The target is an addiction module toxin of the HicA family, the toxic partner in a bacterial toxin–antitoxin pair. The sequence used here may represent only one domain of the protein.

Target sequence: MPVSGKEFCRVLSQNGWYLARVSGSHHIYKHEDLNKIATIPIHGSRDLRYGTYKKLLKDTGLTEDDF

The site spans a helix bearing Lys6, Cys9, Arg10 and Ser13, strands that include Trp17 to Val22, His27, Tyr29 and Lys30, and neighbouring loops. The binder is a nanobody of 125 residues, numbered sequentially along the chain rather than by an antibody scheme.

Starting design: QVQLVESGGGSVQAGGSLRLSCAASGNTSSLIAMGWFRQGPGKEREGVASIITILDIPYYTDSVKGRFTISQDNAKNTIYLQMNSLKPEDTAMYFCAGRRNGDTPPLRPDGYAYWGRGTQVTVSS

Computed backbone of the complex, before any changes:
Amino acid sequence: MPVSGKEFCRVLSQNGWYLARVSGSHHIYKHEDLNKIATIPIHGSRDLRYGTYKKLLKDTGLTEDDF
Amino acid sequence: QVQLVESGGGSVQAGGSLRLSCAASGNTSSLIAMGWFRQGPGKEREGVASIITILDIPYYTDSVKGRFTISQDNAKNTIYLQMNSLKPEDTAMYFCAGRRNGDTPPLRPDGYAYWGRGTQVTVSS
């Protein structure tokens, strides 16, 4: 089930990811131990679109159980 | 440019509490994060707590989790560090720092561009 970009970022921060850069509405996260980057669109409190949410889960290795 | 001014340091006995403040002025809208760093005698500066100011997301080093709380007041461009259950090992000069973009974890000092002059915290046993 999709969550907001802000909530996704909160869960990222608990799983070894940190905010490296902000570019417009896009927040770029990096993983402290892995060479991985994730880009999270932030639009206020709006939930992520389903396709974006699924792609982010795959790219970050997070699962729905992490939310 | 951004100027950072710390306050609230002092001396307390172990188990005591202190609250640090850091007021930011200048082009503060360019900052994405602010944080607290500390340096003890003969030691390297280390991250204590930081906050992603635009999302209100905090980070803490392990040794302070559950004892310290970082917070912010956006209307005053100010961050705070509430330090409870202080230990002698917390003795250090505490610095406020701010950053725009960075390629390092949020508790690494080398990711921060703006620094205050520091405020001393001394915890006696």

All structures and outcomes described here are computed, and none has been measured experimentally. Each mutant is built from the best design so far, the incumbent, and compared with it. Substitutions always refer to the nanobody. The first incumbent is the starting design, which the model cannot place reliably on the target.

The first mutant carries Asp103→Tyr in CDR3, where the aspartate has no assignable contacts. Predicted affinity falls. The pose remains uncertain, so no particular interaction explains the cost of exchanging a negative charge for an aromatic ring.

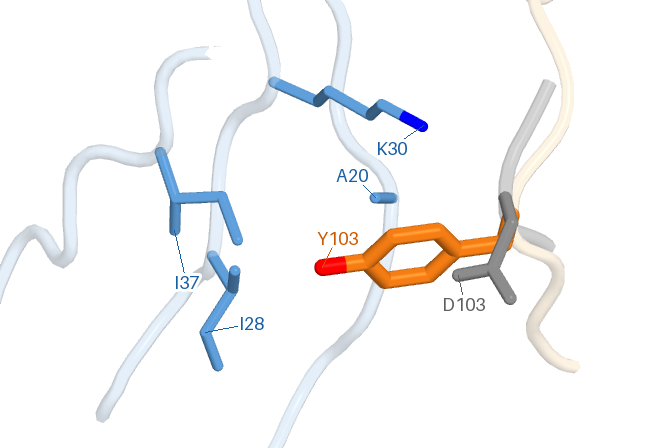
Asp103→Tyr near target Ala20, Ile28, Lys30 and Ile37, with the old side chain gray, the new one orange and target residues blue. Here and below, any dashes link polar atoms that lie close in one sampled model; some don't hold up in repeat predictions, and the text doesn't count them.

Asn101→Ser shortens a polar CDR3 residue whose partners are likewise unknown. Predicted affinity is essentially unchanged, and the starting design is retained. With the nanobody still unplaced, the result says little about this position.

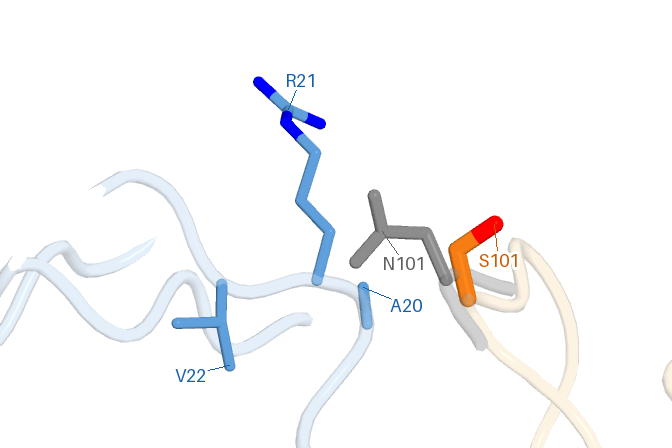
Asn101→Ser with target Ala20, Arg21 and Val22.

Ile54→Lys/Ile57→Phe introduces a positive charge and a ring into CDR2, replacing isoleucines that have no defined contacts. The pair lowers predicted affinity. No dependable pose emerges, and the two effects cannot be separated.

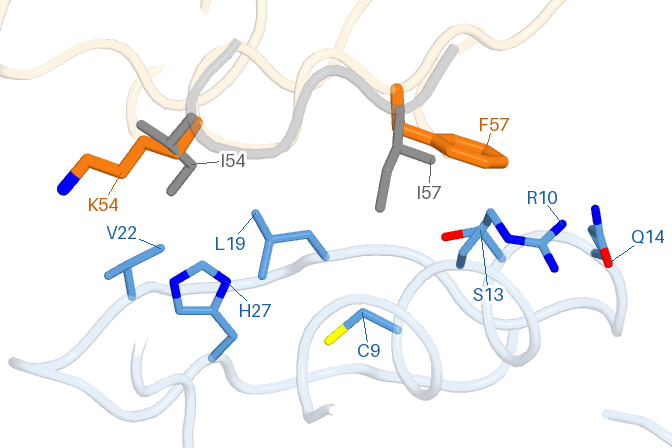
Ile54→Lys/Ile57→Phe with target residues including Cys9, Arg10, Val22 and His27.

Ile54→Arg/Pro106→Arg places arginines in CDR2 and CDR3, again at positions without established partners. Predicted affinity rises, and this mutant becomes the incumbent. The nanobody now has a defined pose, in which Arg106 hydrogen-bonds to the backbone of target Ser13 and Trp17 and lies against target Tyr18, while Arg54 only grazes target Val22. Arginine is well suited to reaching backbone carbonyls, and the contacts point to position 106, although neither substitution is tested alone.

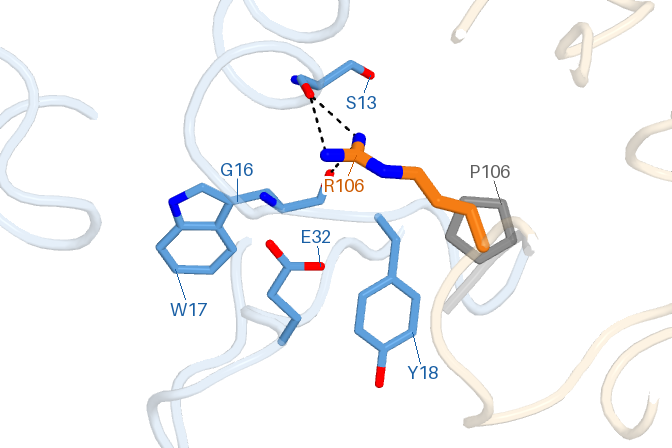
Pro106→Arg with target Ser13, Trp17 and Tyr18.

Ile32→Lys/Arg106→Val removes that CDR3 arginine along with a CDR1 isoleucine that rests against target Leu19 and Val22. Predicted affinity falls sharply, and the pose becomes unreliable again. Valine cannot make arginine's side-chain hydrogen bonds, and lysine brings charge to a nonpolar patch, so either could be responsible.

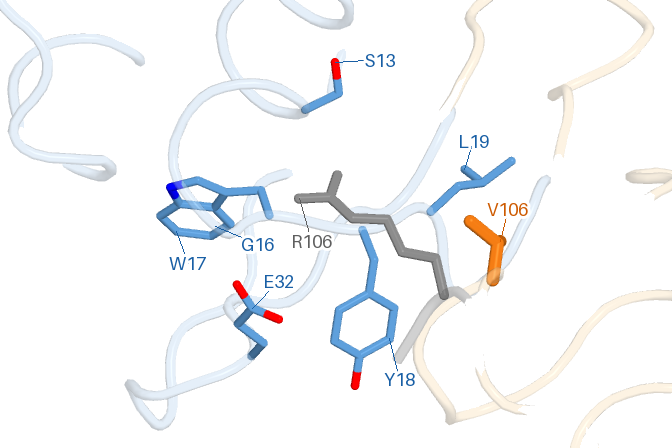
Arg106→Val with target Ser13, Trp17, Tyr18 and Leu19.

Arg54→Asp reverses the charge of the CDR2 residue that brushes target Val22. Predicted affinity rises, giving a new incumbent. Asp54 forms a hydrogen bond with target His27. The gain may owe as much to removing a long, positive side chain beside a basic target as to the new bond.

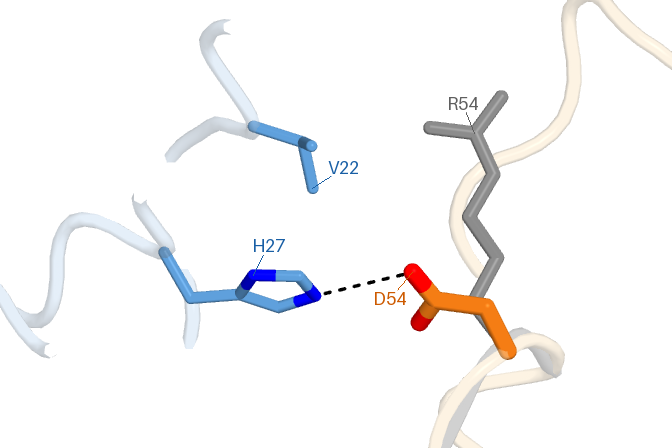
Arg54→Asp with target Val22 and His27.

Ile52→Trp enlarges a CDR2 residue that sits against target Leu19. There is a large fall in predicted affinity. Yet the tryptophan reaches target Tyr18 and Tyr29 as well as Leu19, Asp54 settles against target His27, and the backbone of Asp103 gains a hydrogen bond to target Tyr18. These additions do not explain the loss, though the indole may be too bulky to fit without strain.

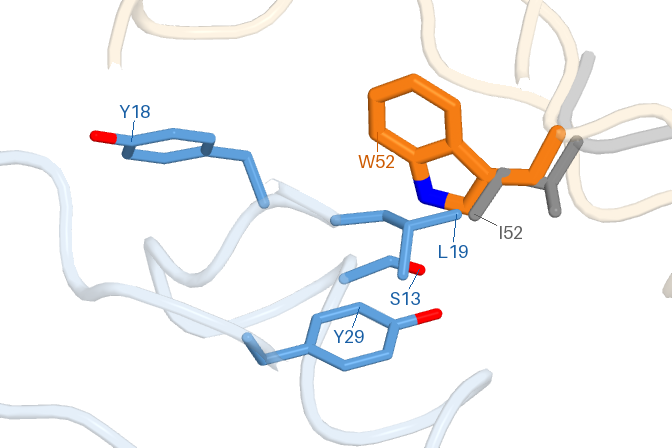
Ile52→Trp with target Tyr18, Leu19 and Tyr29.

In CDR3, Pro105→Phe replaces a proline that lies against target Tyr18. Predicted affinity falls here. The phenylalanine keeps that contact and extends to target Glu32, so lost contact is not the evident cause. Proline may help by restraining the loop next to Arg106.

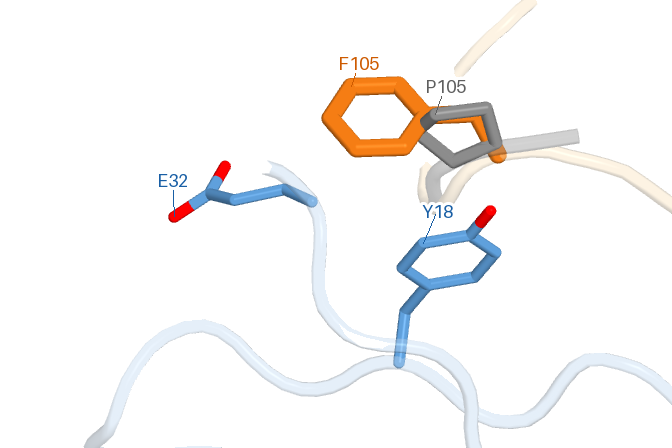
Pro105→Phe with target Tyr18 and Glu32.

Ile32→Arg/Asp54→Asn alters both the hydrophobic contact with target Leu19 and Val22 and the residue bonded to target His27. Predicted affinity drops steeply, and the model can no longer position the nanobody with confidence. Asparagine resembles aspartate and can still form hydrogen bonds, which makes the charge at position 32 the likelier cause.

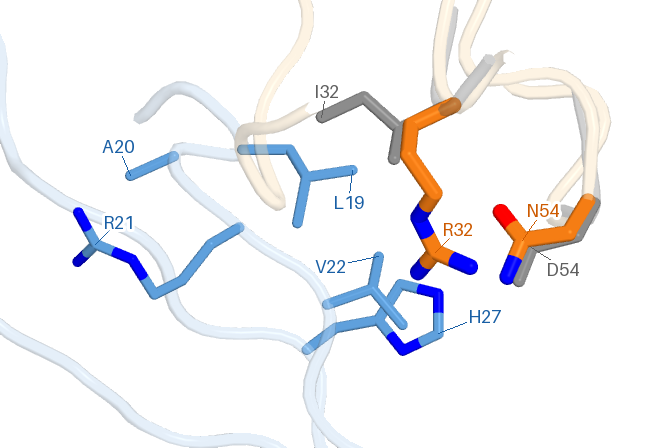
Ile32→Arg/Asp54→Asn, overlaid on the incumbent's pose, with target Leu19, Val22 and His27.

Ile32→Asn/Asp54→Leu revisits the same contacts, putting a neutral amide in place of the isoleucine and a hydrocarbon in place of the aspartate. Again the fall in predicted affinity is large and the pose unresolved. Lysine, arginine and asparagine at position 32 have now all accompanied heavy losses. Each came with another substitution, but the pattern suggests that target Leu19 and Val22 need a nonpolar partner.

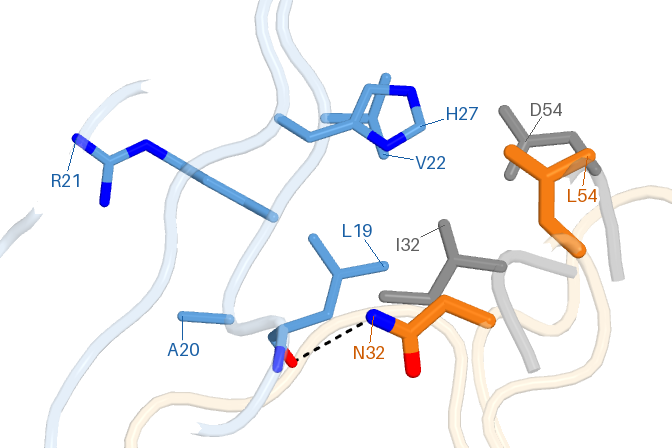
Ile32→Asn/Asp54→Leu with target Leu19, Val22 and His27.

Tyr59→Asn/Gly102→Gln changes a CDR2 tyrosine with no persistent target contact and a CDR3 glycine whose backbone hydrogen-bonds to that of target Ala20. Predicted affinity falls markedly. Asn59 also lacks a steady partner, while Gln102 loses the backbone bond and only skims Ala20. Glutamine may be too long for this close approach, although the loss of the tyrosine could also contribute.

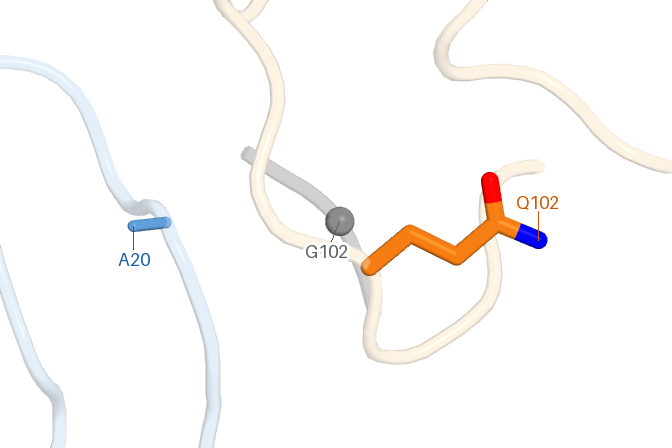
Gly102→Gln with target Ala20.

Ile57→Val/Tyr59→Asn combines the same tyrosine substitution with the shortening of an isoleucine that leans on Cys9 and Arg10 of the target helix. The result is a steep fall in predicted affinity, with no trustworthy pose. Valine may cover the helix less well, and Tyr59 may support the shape of CDR2 without itself touching the target.

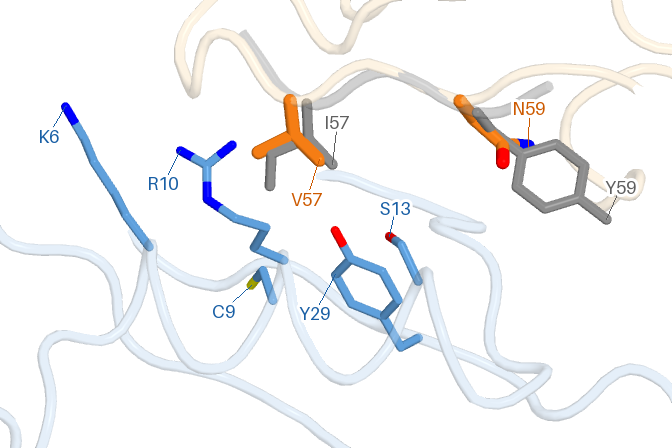
Ile57→Val/Tyr59→Asn with target Lys6, Cys9, Arg10 and Ser13.

Tyr59→Trp/Asn101→Ile enlarges that tyrosine and replaces an asparagine that lies along target Arg21 and hydrogen-bonds to the backbone of target Val22. Predicted affinity falls heavily, and the placement becomes uncertain. An isoleucine side chain cannot form such a bond, which offers one explanation. However, every mutant altered at position 59 fares badly, so the tryptophan cannot be excluded.

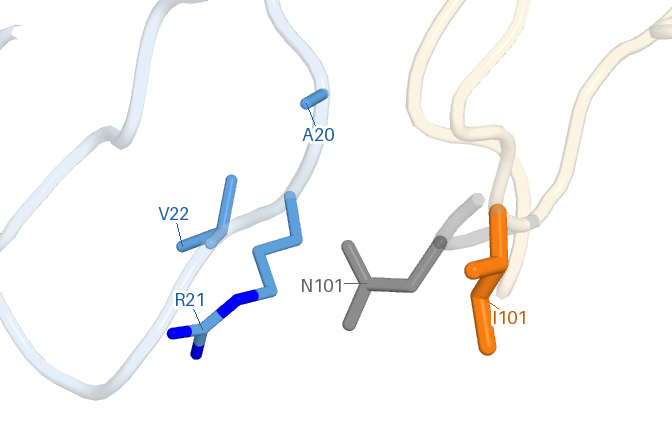
Asn101→Ile with target Ala20, Arg21 and Val22.

Ile52→Phe puts a single aromatic ring in place of the isoleucine against target Leu19. Predicted affinity falls, though less than with tryptophan. The phenylalanine still contacts Leu19. Because the penalty grows with ring size, the space probably suits a compact aliphatic residue.

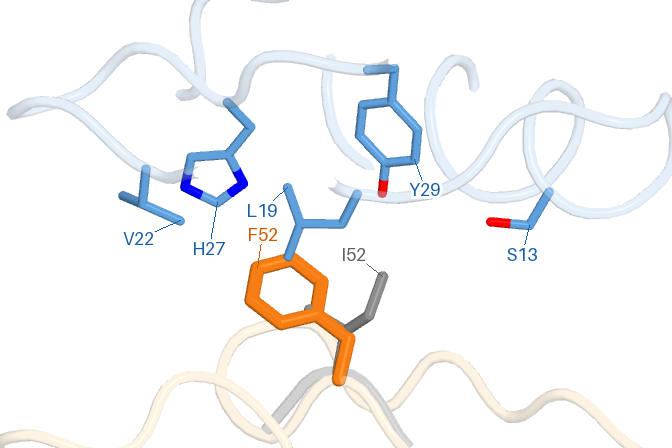
Ile52→Phe with target Leu19, Val22, His27 and Tyr29.

Gly102→Ser adds a small polar side chain to the residue paired with the backbone of target Ala20. Predicted affinity rises substantially, and the mutant takes over as incumbent. Ser102 preserves the pairing, and the backbone of Asp103 gains a hydrogen bond to target Tyr18. That bond also appears with Ile52→Trp, so it cannot guarantee an improvement. Serine, less flexible than glycine and smaller than glutamine, plausibly steadies CDR3 along the target strand without crowding it.

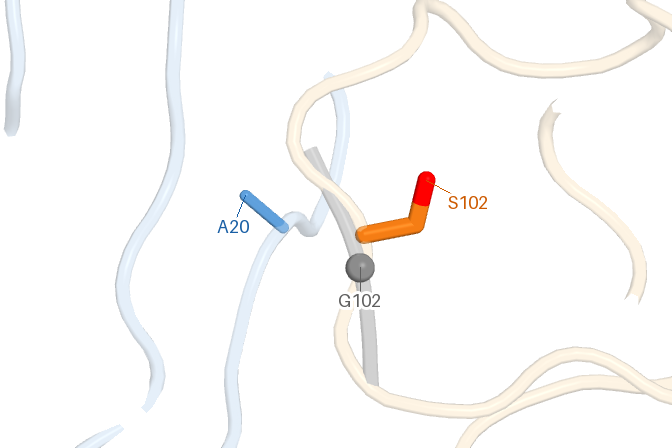
Gly102→Ser with target Ala20.

Ile57→Trp sets a much larger residue where isoleucine meets target Cys9 and Arg10. Predicted affinity falls a long way. The tryptophan retains Arg10 but loses Cys9, while Asp54 comes to rest against target His27. The indole is probably too broad to seat against the helix as isoleucine does.

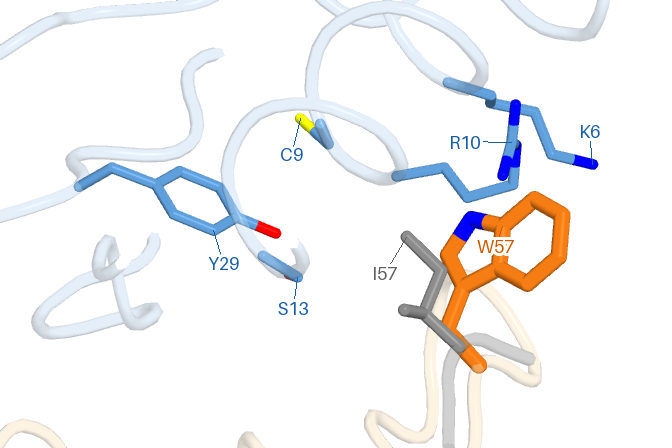
Ile57→Trp with target Lys6, Cys9, Arg10 and Ser13.

Leu55→Gly/Ile57→Phe changes the same isoleucine together with a CDR2 leucine nestled among target Lys6, Cys9, His27 and Ile42. A large fall in predicted affinity follows. Phe57 keeps Cys9 and Arg10, but Gly55 makes no lasting contact. Asp54 trades its hydrogen bond to target His27 for simple packing and gains a salt bridge with target Lys6, which apparently cannot compensate for the space the leucine vacates.

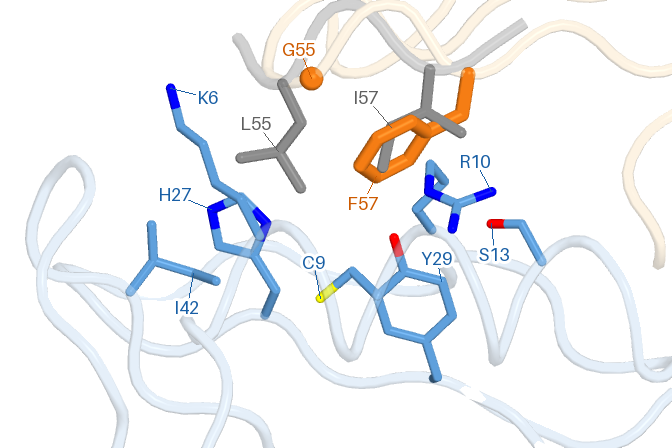
Leu55→Gly/Ile57→Phe with target Lys6, Cys9, Arg10, His27 and Ile42.

Ile57→Phe alone replaces the residue against target Cys9 and Arg10 while leaving Leu55 intact. Predicted affinity falls, but less severely, which assigns the additional loss in the preceding mutant to Leu55→Gly. Phe57 adds target Lys6 to its contacts, while Leu55 loses target Ile42. The ring seems to gain surface at the expense of its neighbour's fit.

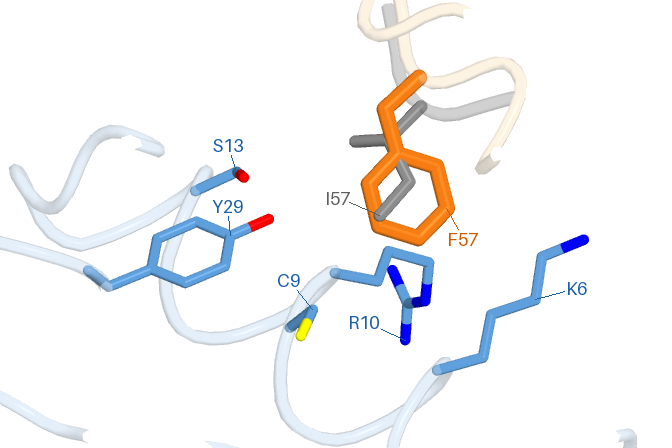
Ile57→Phe with target Lys6, Cys9, Arg10 and Ser13.

Asp54→Gly removes the side chain that hydrogen-bonds to target His27. Predicted affinity holds about level, and the incumbent stays. Glycine has no consistent target contact, so the bond appears dispensable, and the earlier gain from Arg54→Asp more likely reflects the removal of arginine.

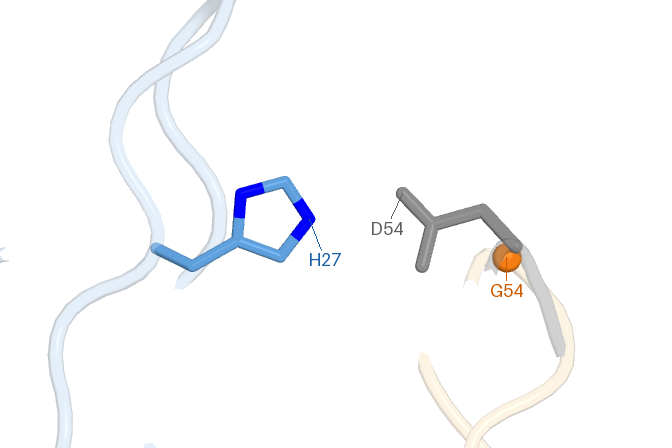
Asp54→Gly with target His27.

The best design overall therefore differs from the start by Ile54→Asp/Gly102→Ser/Pro106→Arg. Its predicted affinity is far higher, and its interface is modelled with confidence.

Final design: QVQLVESGGGSVQAGGSLRLSCAASGNTSSLIAMGWFRQGPGKEREGVASIITDLDIPYYTDSVKGRFTISQDNAKNTIYLQMNSLKPEDTAMYFCAGRRNSDTPRLRPDGYAYWGRGTQVTVSS

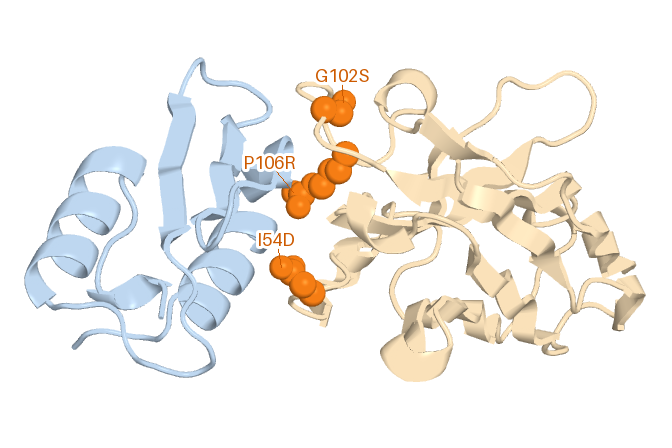
The whole final complex, with the target pale blue, the nanobody pale orange and the side chains that differ from the start shown as orange spheres.

On this target the predictions favor a CDR3 that follows the exposed strand and satisfies its backbone. Nanobody Arg99 bonds to the main chain of target Leu19, Asn101 to that of Val22, Ser102 to that of Ala20, and Arg106 to that of Ser13 and Trp17. Nanobody Asp103 bonds through its backbone to target Tyr18 and forms salt bridges with target Arg21 and Lys30. The preferred side chains are a small serine at position 102, an acid at 103, proline at 105 against target Tyr18, and a long hydrogen-bond donor at 106.

Beside this polar network, the predictions favor aliphatic residues of moderate size: nanobody Ile32 and Ile52 over target Leu19, and Leu55 and Ile57 against the target helix. Position 54 accepts aspartate or glycine, with aspartate preferred to arginine. Aromatic rings at 52, 57 and 105 are best avoided even where they add contacts, as is removal of the Leu55 side chain. Polar residues at 32, glutamine at 102, isoleucine at 101 and replacement of Tyr59 also appear unfavorable, though that evidence comes only from paired substitutions.